Scientist: What surface does this minibinder cover on its target, a CENP-V/GFA domain-containing protein from Didymosphaeriaceae?

The target is: MPTTGRCNCSSITVTLEQLPSNSALCYCSNCKRSGSGLCSIVYILDRSAVTVNDPKATLKTYQDNDTKSGKTIHRAFCSNCGSPIYSSTGPDAPKLILKGGIFDEYPEPNFENFPHERPKWLNLKAGL

The starting binder is: NKLIERFAQMPASEVTEKNIQQLGDYLVKDGAYTPDEAKGAKEKIRKNPELFQQMAVLFIAESN

Modelled complex:
Amino acid sequence: MPTTGRCNCSSITVTLEQLPSNSALCYCSNCKRSGSGLCSIVYILDRSAVTVNDPKATLKTYQDNDTKSGKTIHRAFCSNCGSPIYSSTGPDAPKLILKGGIFDEYPEPNFENFPHERPKWLNLKAGL
Amino acid sequence: NKLIERFAQMPASEVTEKNIQQLGDYLVKDGAYTPDEAKGAKEKIRKNPELFQQMAVLFIAESN
């Protein structure tokens, strides 16, 4: 089923032909800071599978050079409401790391990045 | 690192056991996983090789 997500102010919408059956969680420091939460729920998708509609041109990119890989990461967000949308290695990158918080459904994660950075008081029921 | 970038482009059909061990070693070395967590991650990849590329892509994007 086609699924549409949105930033908080709705100036940016993102359409997928199908929400993936599983998500991933990332507990790195950027994920905690960018969403002011305990992790990000994300989908790693081909750029061609992700339709971004930005008629008001609110999508902006922060170029983050402080990464473990040494790559500059382009972190796309809504400049009106601050919602994180996706990360990539650049405008031509074949993969996007789509921020799943823009959708209203949250498939079970099937893997975690930085799992030891999960707060010890947080327990997950999923088979991670 | 050129190896992790290659892994991020590697389709599931090309993933070998050697690649899985190399990825696990990478993720432990750079702190994304403890050795015990890497054992679990490698088992997940063996059962679902599509996770190999996904883990590599997500690792490249991580902040310090």

Colleague: It covers strands bearing hydrophobic and basic side chains, bordered by loops and short helices. All structures and binding outcomes here come from computation rather than measurement. Each variant mutates the template, meaning the best binder so far.

Scientist: Tell me whether alanine 61 to valine, with serine 63 to asparagine, affects binding.

Colleague: It seems to: predicted binding improves, and this becomes the template. Val61 keeps target Ile97 and meets Ser87, giving up Ile73 and a backbone hydrogen bond to Arg75. Asn63 trades hydrogen bonds to target Asp64 and Arg75 for contact with Lys68. Neither mutation can be credited alone.

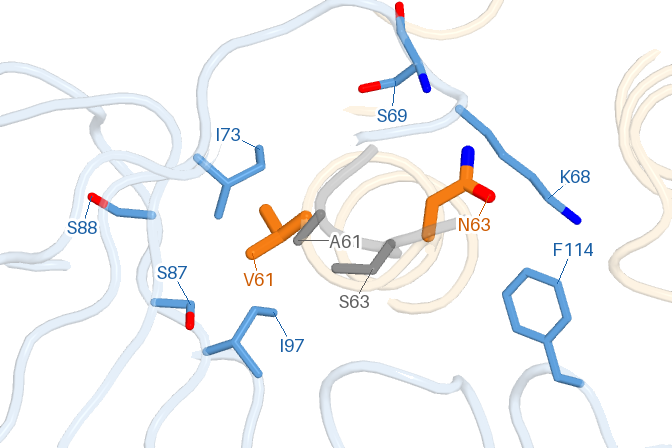
Alanine 61 to valine and serine 63 to asparagine, old side chains gray and new orange, with target residues including Lys68, Ser87 and Ile97 in blue. Dashes in these pictures mark polar contacts in a single prediction; the text goes by what most predictions agree on, which may be fewer bonds.

Scientist: True or false: glutamate 37 to glutamine, with glutamine 54 to histidine, changes binding very little.

Colleague: True, as modelled. Gln37 still hydrogen-bonds to the target backbone at His116, and His54 still lies against target Ile44 and Phe111.

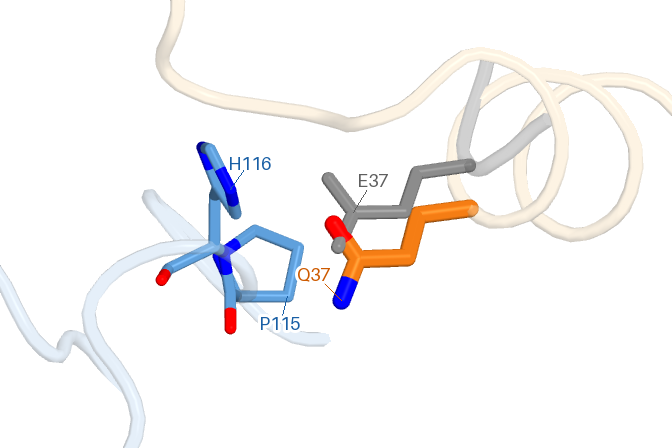
Glutamate 37 to glutamine, with target Pro115 and His116.

Scientist: How's binding affected by glutamine 54 to aspartate?

Colleague: It isn't, really, in the prediction. The shorter, charged side chain still reaches target Ile44 and Phe111, suggesting a tolerant position.

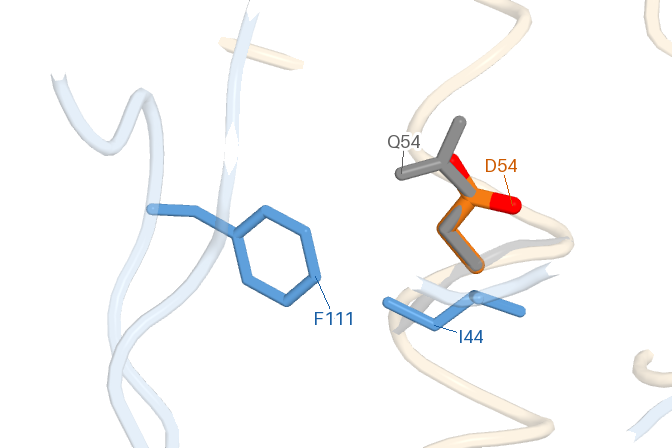
Glutamine 54 to aspartate, with target Ile44 and Phe111.

Scientist: Up, down, or flat: binding after leucine 58 to valine and valine 61 to leucine?

Colleague: Down, by prediction. Val58 no longer reaches target Val42 and Ile44, while Leu61 spreads onto target Ile73, Ser88 and Thr89. Lost hydrophobic packing at 58 may be the cost, though either mutation could contribute.

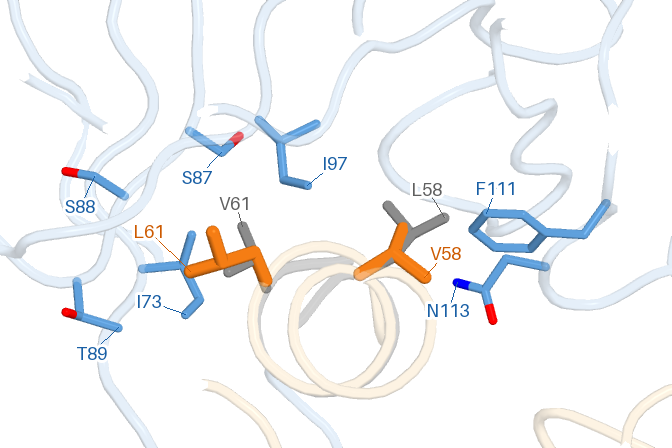
Leucine 58 to valine and valine 61 to leucine, with target Ile73, Ile97 and Phe111.

Scientist: Is glycine 31 to glutamine, with leucine 51 to lysine, likely to harm binding?

Colleague: Yes, a large loss is predicted. Gln31 adds contact with target Phe114, but binder Ala32 and Tyr33 lose their original hydrogen bonds to the target backbone. Lys51 bonds to target Asn110 and brings a charge beside Phe111. The loop may need glycine's flexibility, or that ring may prefer a nonpolar neighbor.

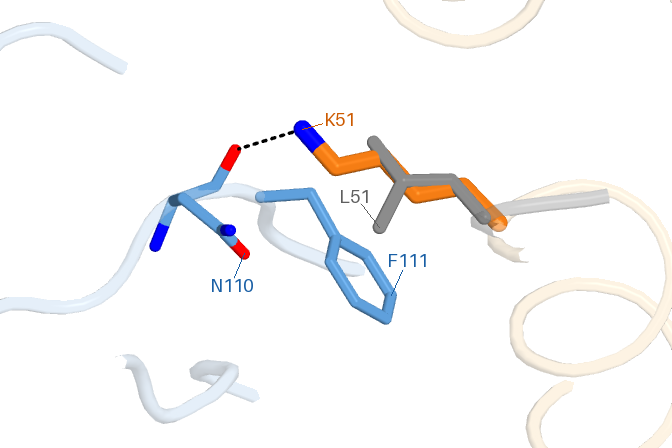
Leucine 51 to lysine, with target Asn110 and Phe111.

Scientist: Tell me whether glutamate 62 to proline affects binding.

Colleague: It seems to: modelled binding weakens sharply. Glu62 forms salt bridges with target Arg75 and Lys99 and a backbone hydrogen bond to Asn113. Proline, lacking both a polar side chain and a backbone NH, loses these and only grazes target Thr67 and Arg75.

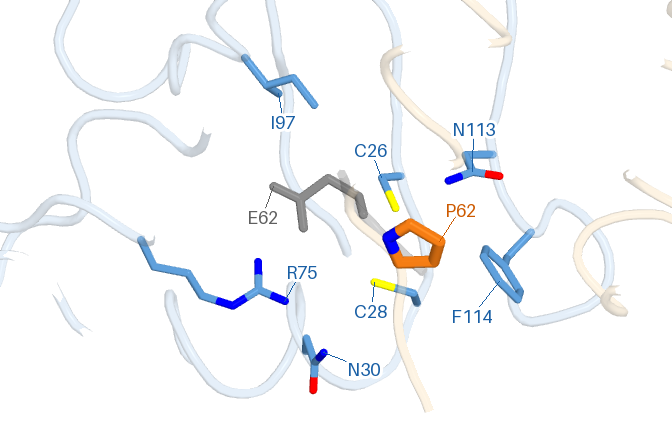
Glutamate 62 to proline, with target Cys26, Arg75 and Asn113.

Scientist: True or false: alanine 32 to leucine, with glutamate 62 to lysine, changes binding very little.

Colleague: False; predicted binding deteriorates greatly. The binder cannot be placed reliably, so its new contacts are unknown. Lysine may be repelled by target Arg75 and Lys99, or leucine may crowd Ala32's place against target Phe114.

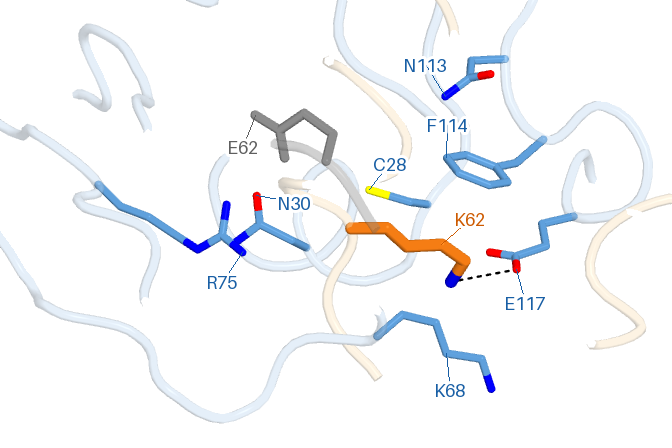
Glutamate 62 to lysine, with target Arg75, Asn113 and Phe114.

Scientist: How's binding affected by methionine 55 to tyrosine?

Colleague: Negatively, in the model. Both residues touch target Phe111, but binder Ala32 loses its backbone bond to target Phe114, and binder Phe59 loses contact with that same residue. Perhaps the rigid ring fits less easily than flexible methionine.

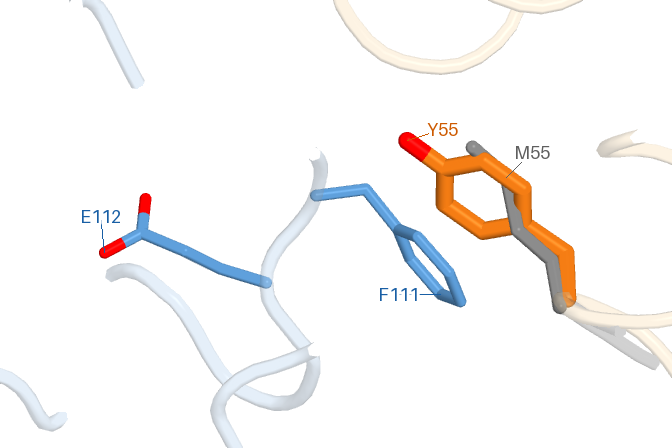
Methionine 55 to tyrosine, with target Phe111 and Glu112.

Scientist: Up, down, or flat after aspartate 30 to glutamate?

Colleague: Predicted binding is up, and Glu30 joins the template. Either acid only brushes target Lys68, so direct contacts don't explain the gain. Elsewhere, binder Val61 picks up target Ser88 and a backbone hydrogen bond to Arg75.

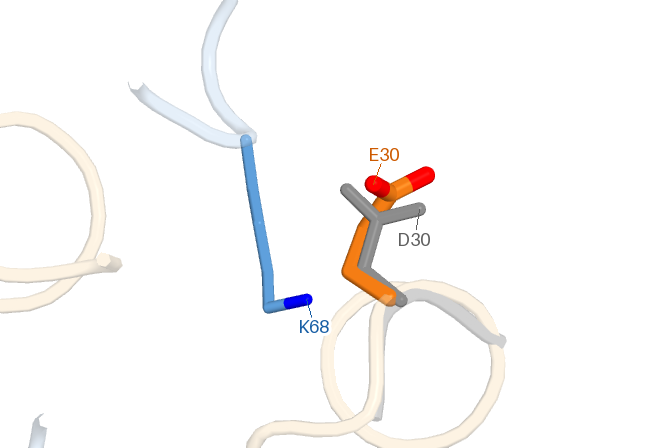
Aspartate 30 to glutamate, with target Lys68.

Scientist: Is tyrosine 33 to valine likely to be harmful?

Colleague: Yes, much weaker binding is expected. Tyr33 rests against target Pro115 and hydrogen-bonds to the backbone of Glu112. Valine, short and without a hydroxyl, merely skims target Pro115 and His116, which plausibly explains the loss.

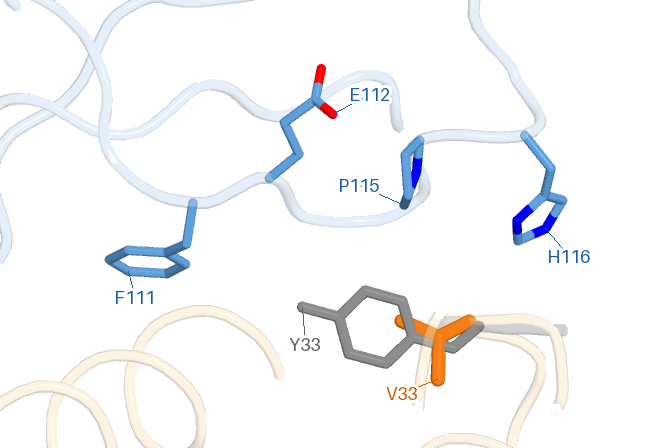
Tyrosine 33 to valine, with target Glu112, Pro115 and His116.

Scientist: Tell me whether leucine 51 to aspartate, with glutamate 62 to arginine, affects binding.

Colleague: It seems to: computed binding falls steeply, leaving no trustworthy arrangement to inspect. Arginine would face the basic target residues that paired with glutamate, and aspartate would replace hydrophobic contact with target Phe111. Either could be responsible.

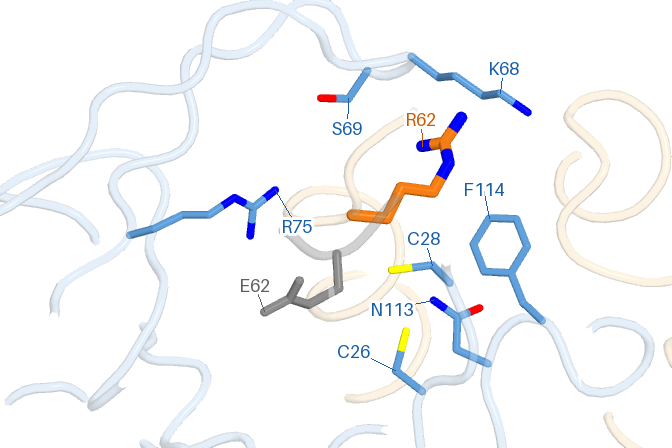
Glutamate 62 to arginine, with target Cys26, Arg75 and Asn113.

Scientist: True or false: leucine 51 to isoleucine, with asparagine 63 to glutamine, makes little difference.

Colleague: True, by prediction. Ile51 preserves nonpolar contact with target Phe111 and adds Asn110. Gln63 lets go of target Thr67 and Lys68 but keeps Phe114 and a hydrogen bond to the Ser69 backbone.

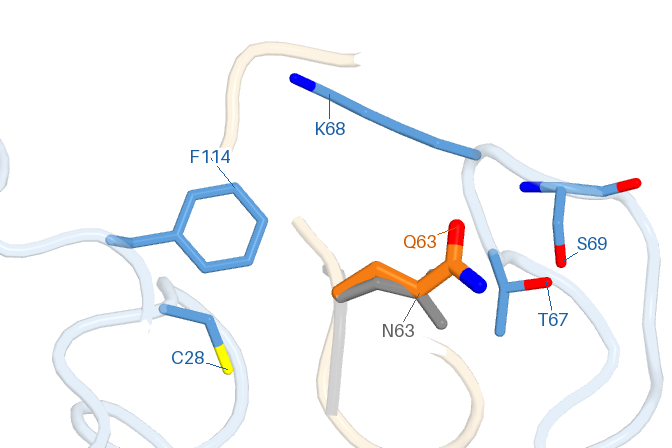
Asparagine 63 to glutamine, with target Lys68, Ser69 and Phe114.

Scientist: How's binding affected by glutamate 62 to asparagine, with asparagine 63 to glutamine?

Colleague: Hardly at all, as modelled. Asn62 gives up the salt bridges yet hydrogen-bonds to target Arg75 and, through its backbone, Asn113. Gln63 still bonds to target Ser69. So a neutral polar residue can apparently serve at 62.

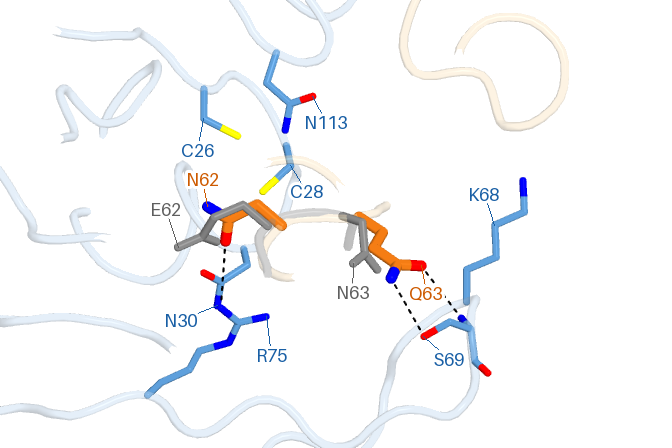
Glutamate 62 to asparagine and asparagine 63 to glutamine, with target Ser69, Arg75 and Asn113.

Scientist: Up, down, or flat after phenylalanine 59 to tryptophan?

Colleague: Predicted binding is flat. The larger ring keeps target Phe114 and adds Lys68 and Ser69, while binder Val61 and Asn64 lose some contact. The gains and losses may cancel.

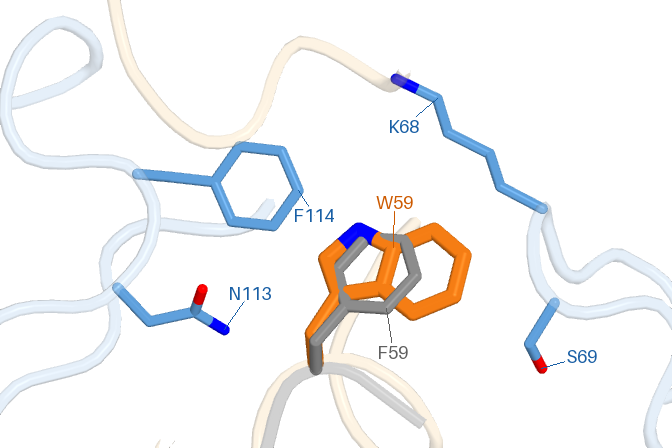
Phenylalanine 59 to tryptophan, with target Lys68, Ser69 and Phe114.

Scientist: Is glutamate 5 to aspartate likely to be harmful?

Colleague: No, it is predicted to be neutral. The shorter acid stops lying against target Lys71 but retains the salt bridge, which may be enough.

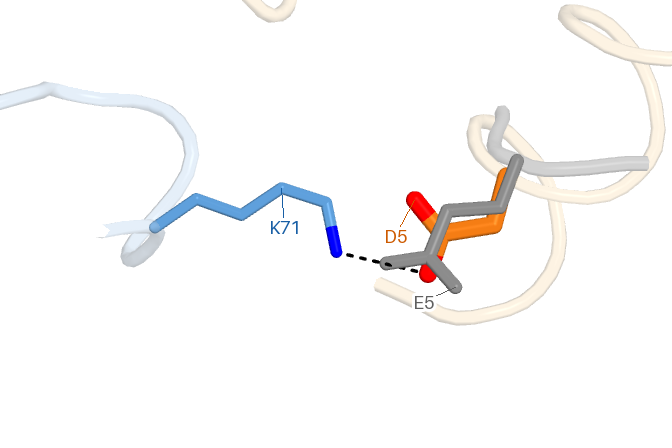
Glutamate 5 to aspartate, with target Lys71.

Scientist: Tell me whether glutamate 37 to glycine, with asparagine 63 to tyrosine, affects binding.

Colleague: It seems to: modelled binding weakens. Gly37 loses the hold on target Pro115 and His116. Tyr63 touches target Phe114 but forfeits the hydrogen bonds to Lys68 and Ser69. Both remove polar contacts, so the blame can't be divided.

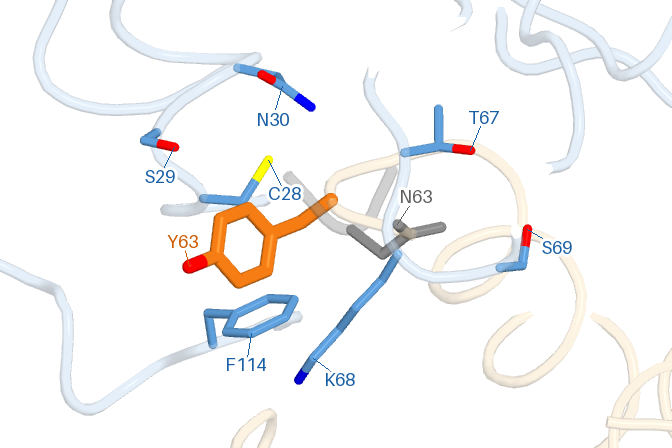
Asparagine 63 to tyrosine, with target Lys68, Ser69 and Phe114.

Scientist: True or false: alanine 32 to glutamate, with leucine 58 to valine, changes binding very little.

Colleague: False; predicted binding deteriorates. Glu32 gains a salt bridge to target Lys68, but loses the backbone bond to Phe114 and sits near the like-charged Glu117. Val58 again loses target Val42. Both Val58 variants fare worse, though neither isolates that mutation.

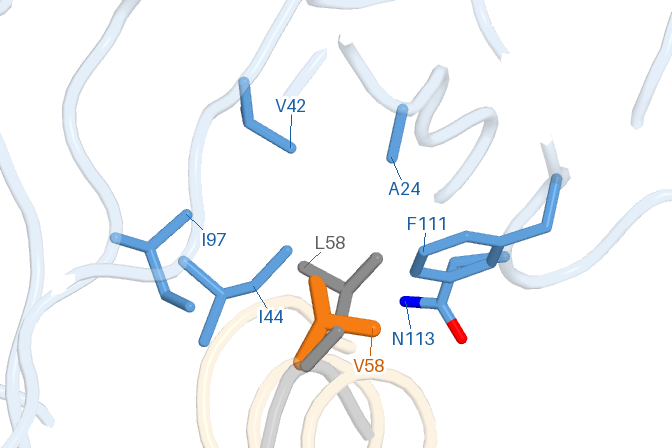
Leucine 58 to valine, with target Val42, Ile44 and Ile97.

Scientist: How's binding affected by valine 57 to isoleucine?

Colleague: It isn't, really, in the model. Both sit against target Ile44 and Lys95, and the extra carbon finds no new partner.

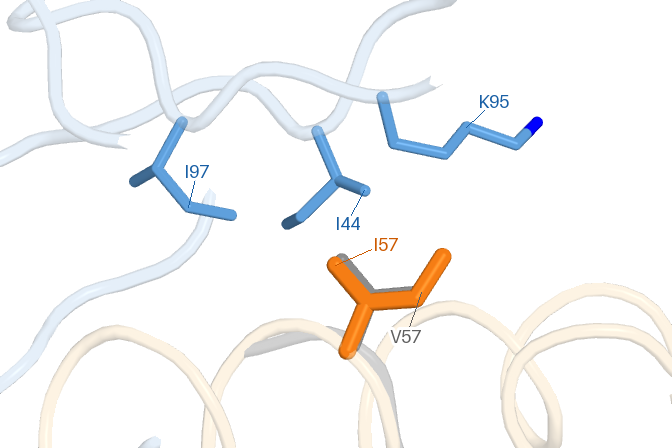
Valine 57 to isoleucine, with target Ile44, Lys95 and Ile97.

Scientist: Which design comes out best overall?

Colleague: The one carrying alanine 61 to valine, serine 63 to asparagine and aspartate 30 to glutamate, which is predicted to bind far better than the start.

Its sequence is: NKLIERFAQMPASEVTEKNIQQLGDYLVKEGAYTPDEAKGAKEKIRKNPELFQQMAVLFIVENN

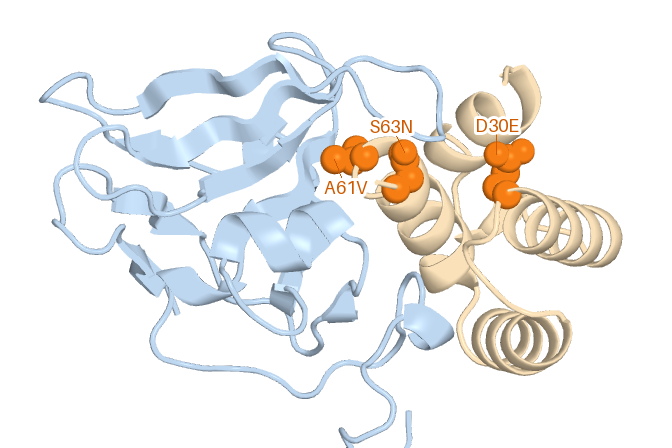
The whole final complex, target pale blue and binder pale orange, with the changed binder side chains Glu30, Val61 and Asn63 as orange spheres.

Scientist: So what does this target want from a binder?

Colleague: The predictions favor a hydrophobic face on the binder's fourth helix, with Leu51, Met55, Val57, Leu58 and Val61 covering target Val42, Ile44, Ile97 and Phe111. Isoleucine is tolerated at 51 and 57.

They favor a polar tail: glutamate or asparagine at 62 facing target Arg75, and an amide at 63 bonding to target Ser69. Binder Gly31, Ala32, Tyr33 and a hydrogen-bonding residue at 37 hold the target stretch from Glu112 to His116. An acid at 5 pairs with target Lys71, and glutamate is preferred to aspartate at 30 for unclear reasons.

They most clearly disfavor proline at 62 and valine at 33, followed by tyrosine at 55. Less certainly, since these mutations come in pairs, they argue against positive charge at 62, either charge at 51, a shorter residue at 58, larger ones at 31, 32 or 61, and giving up the hydrogen bonds at 37 and 63.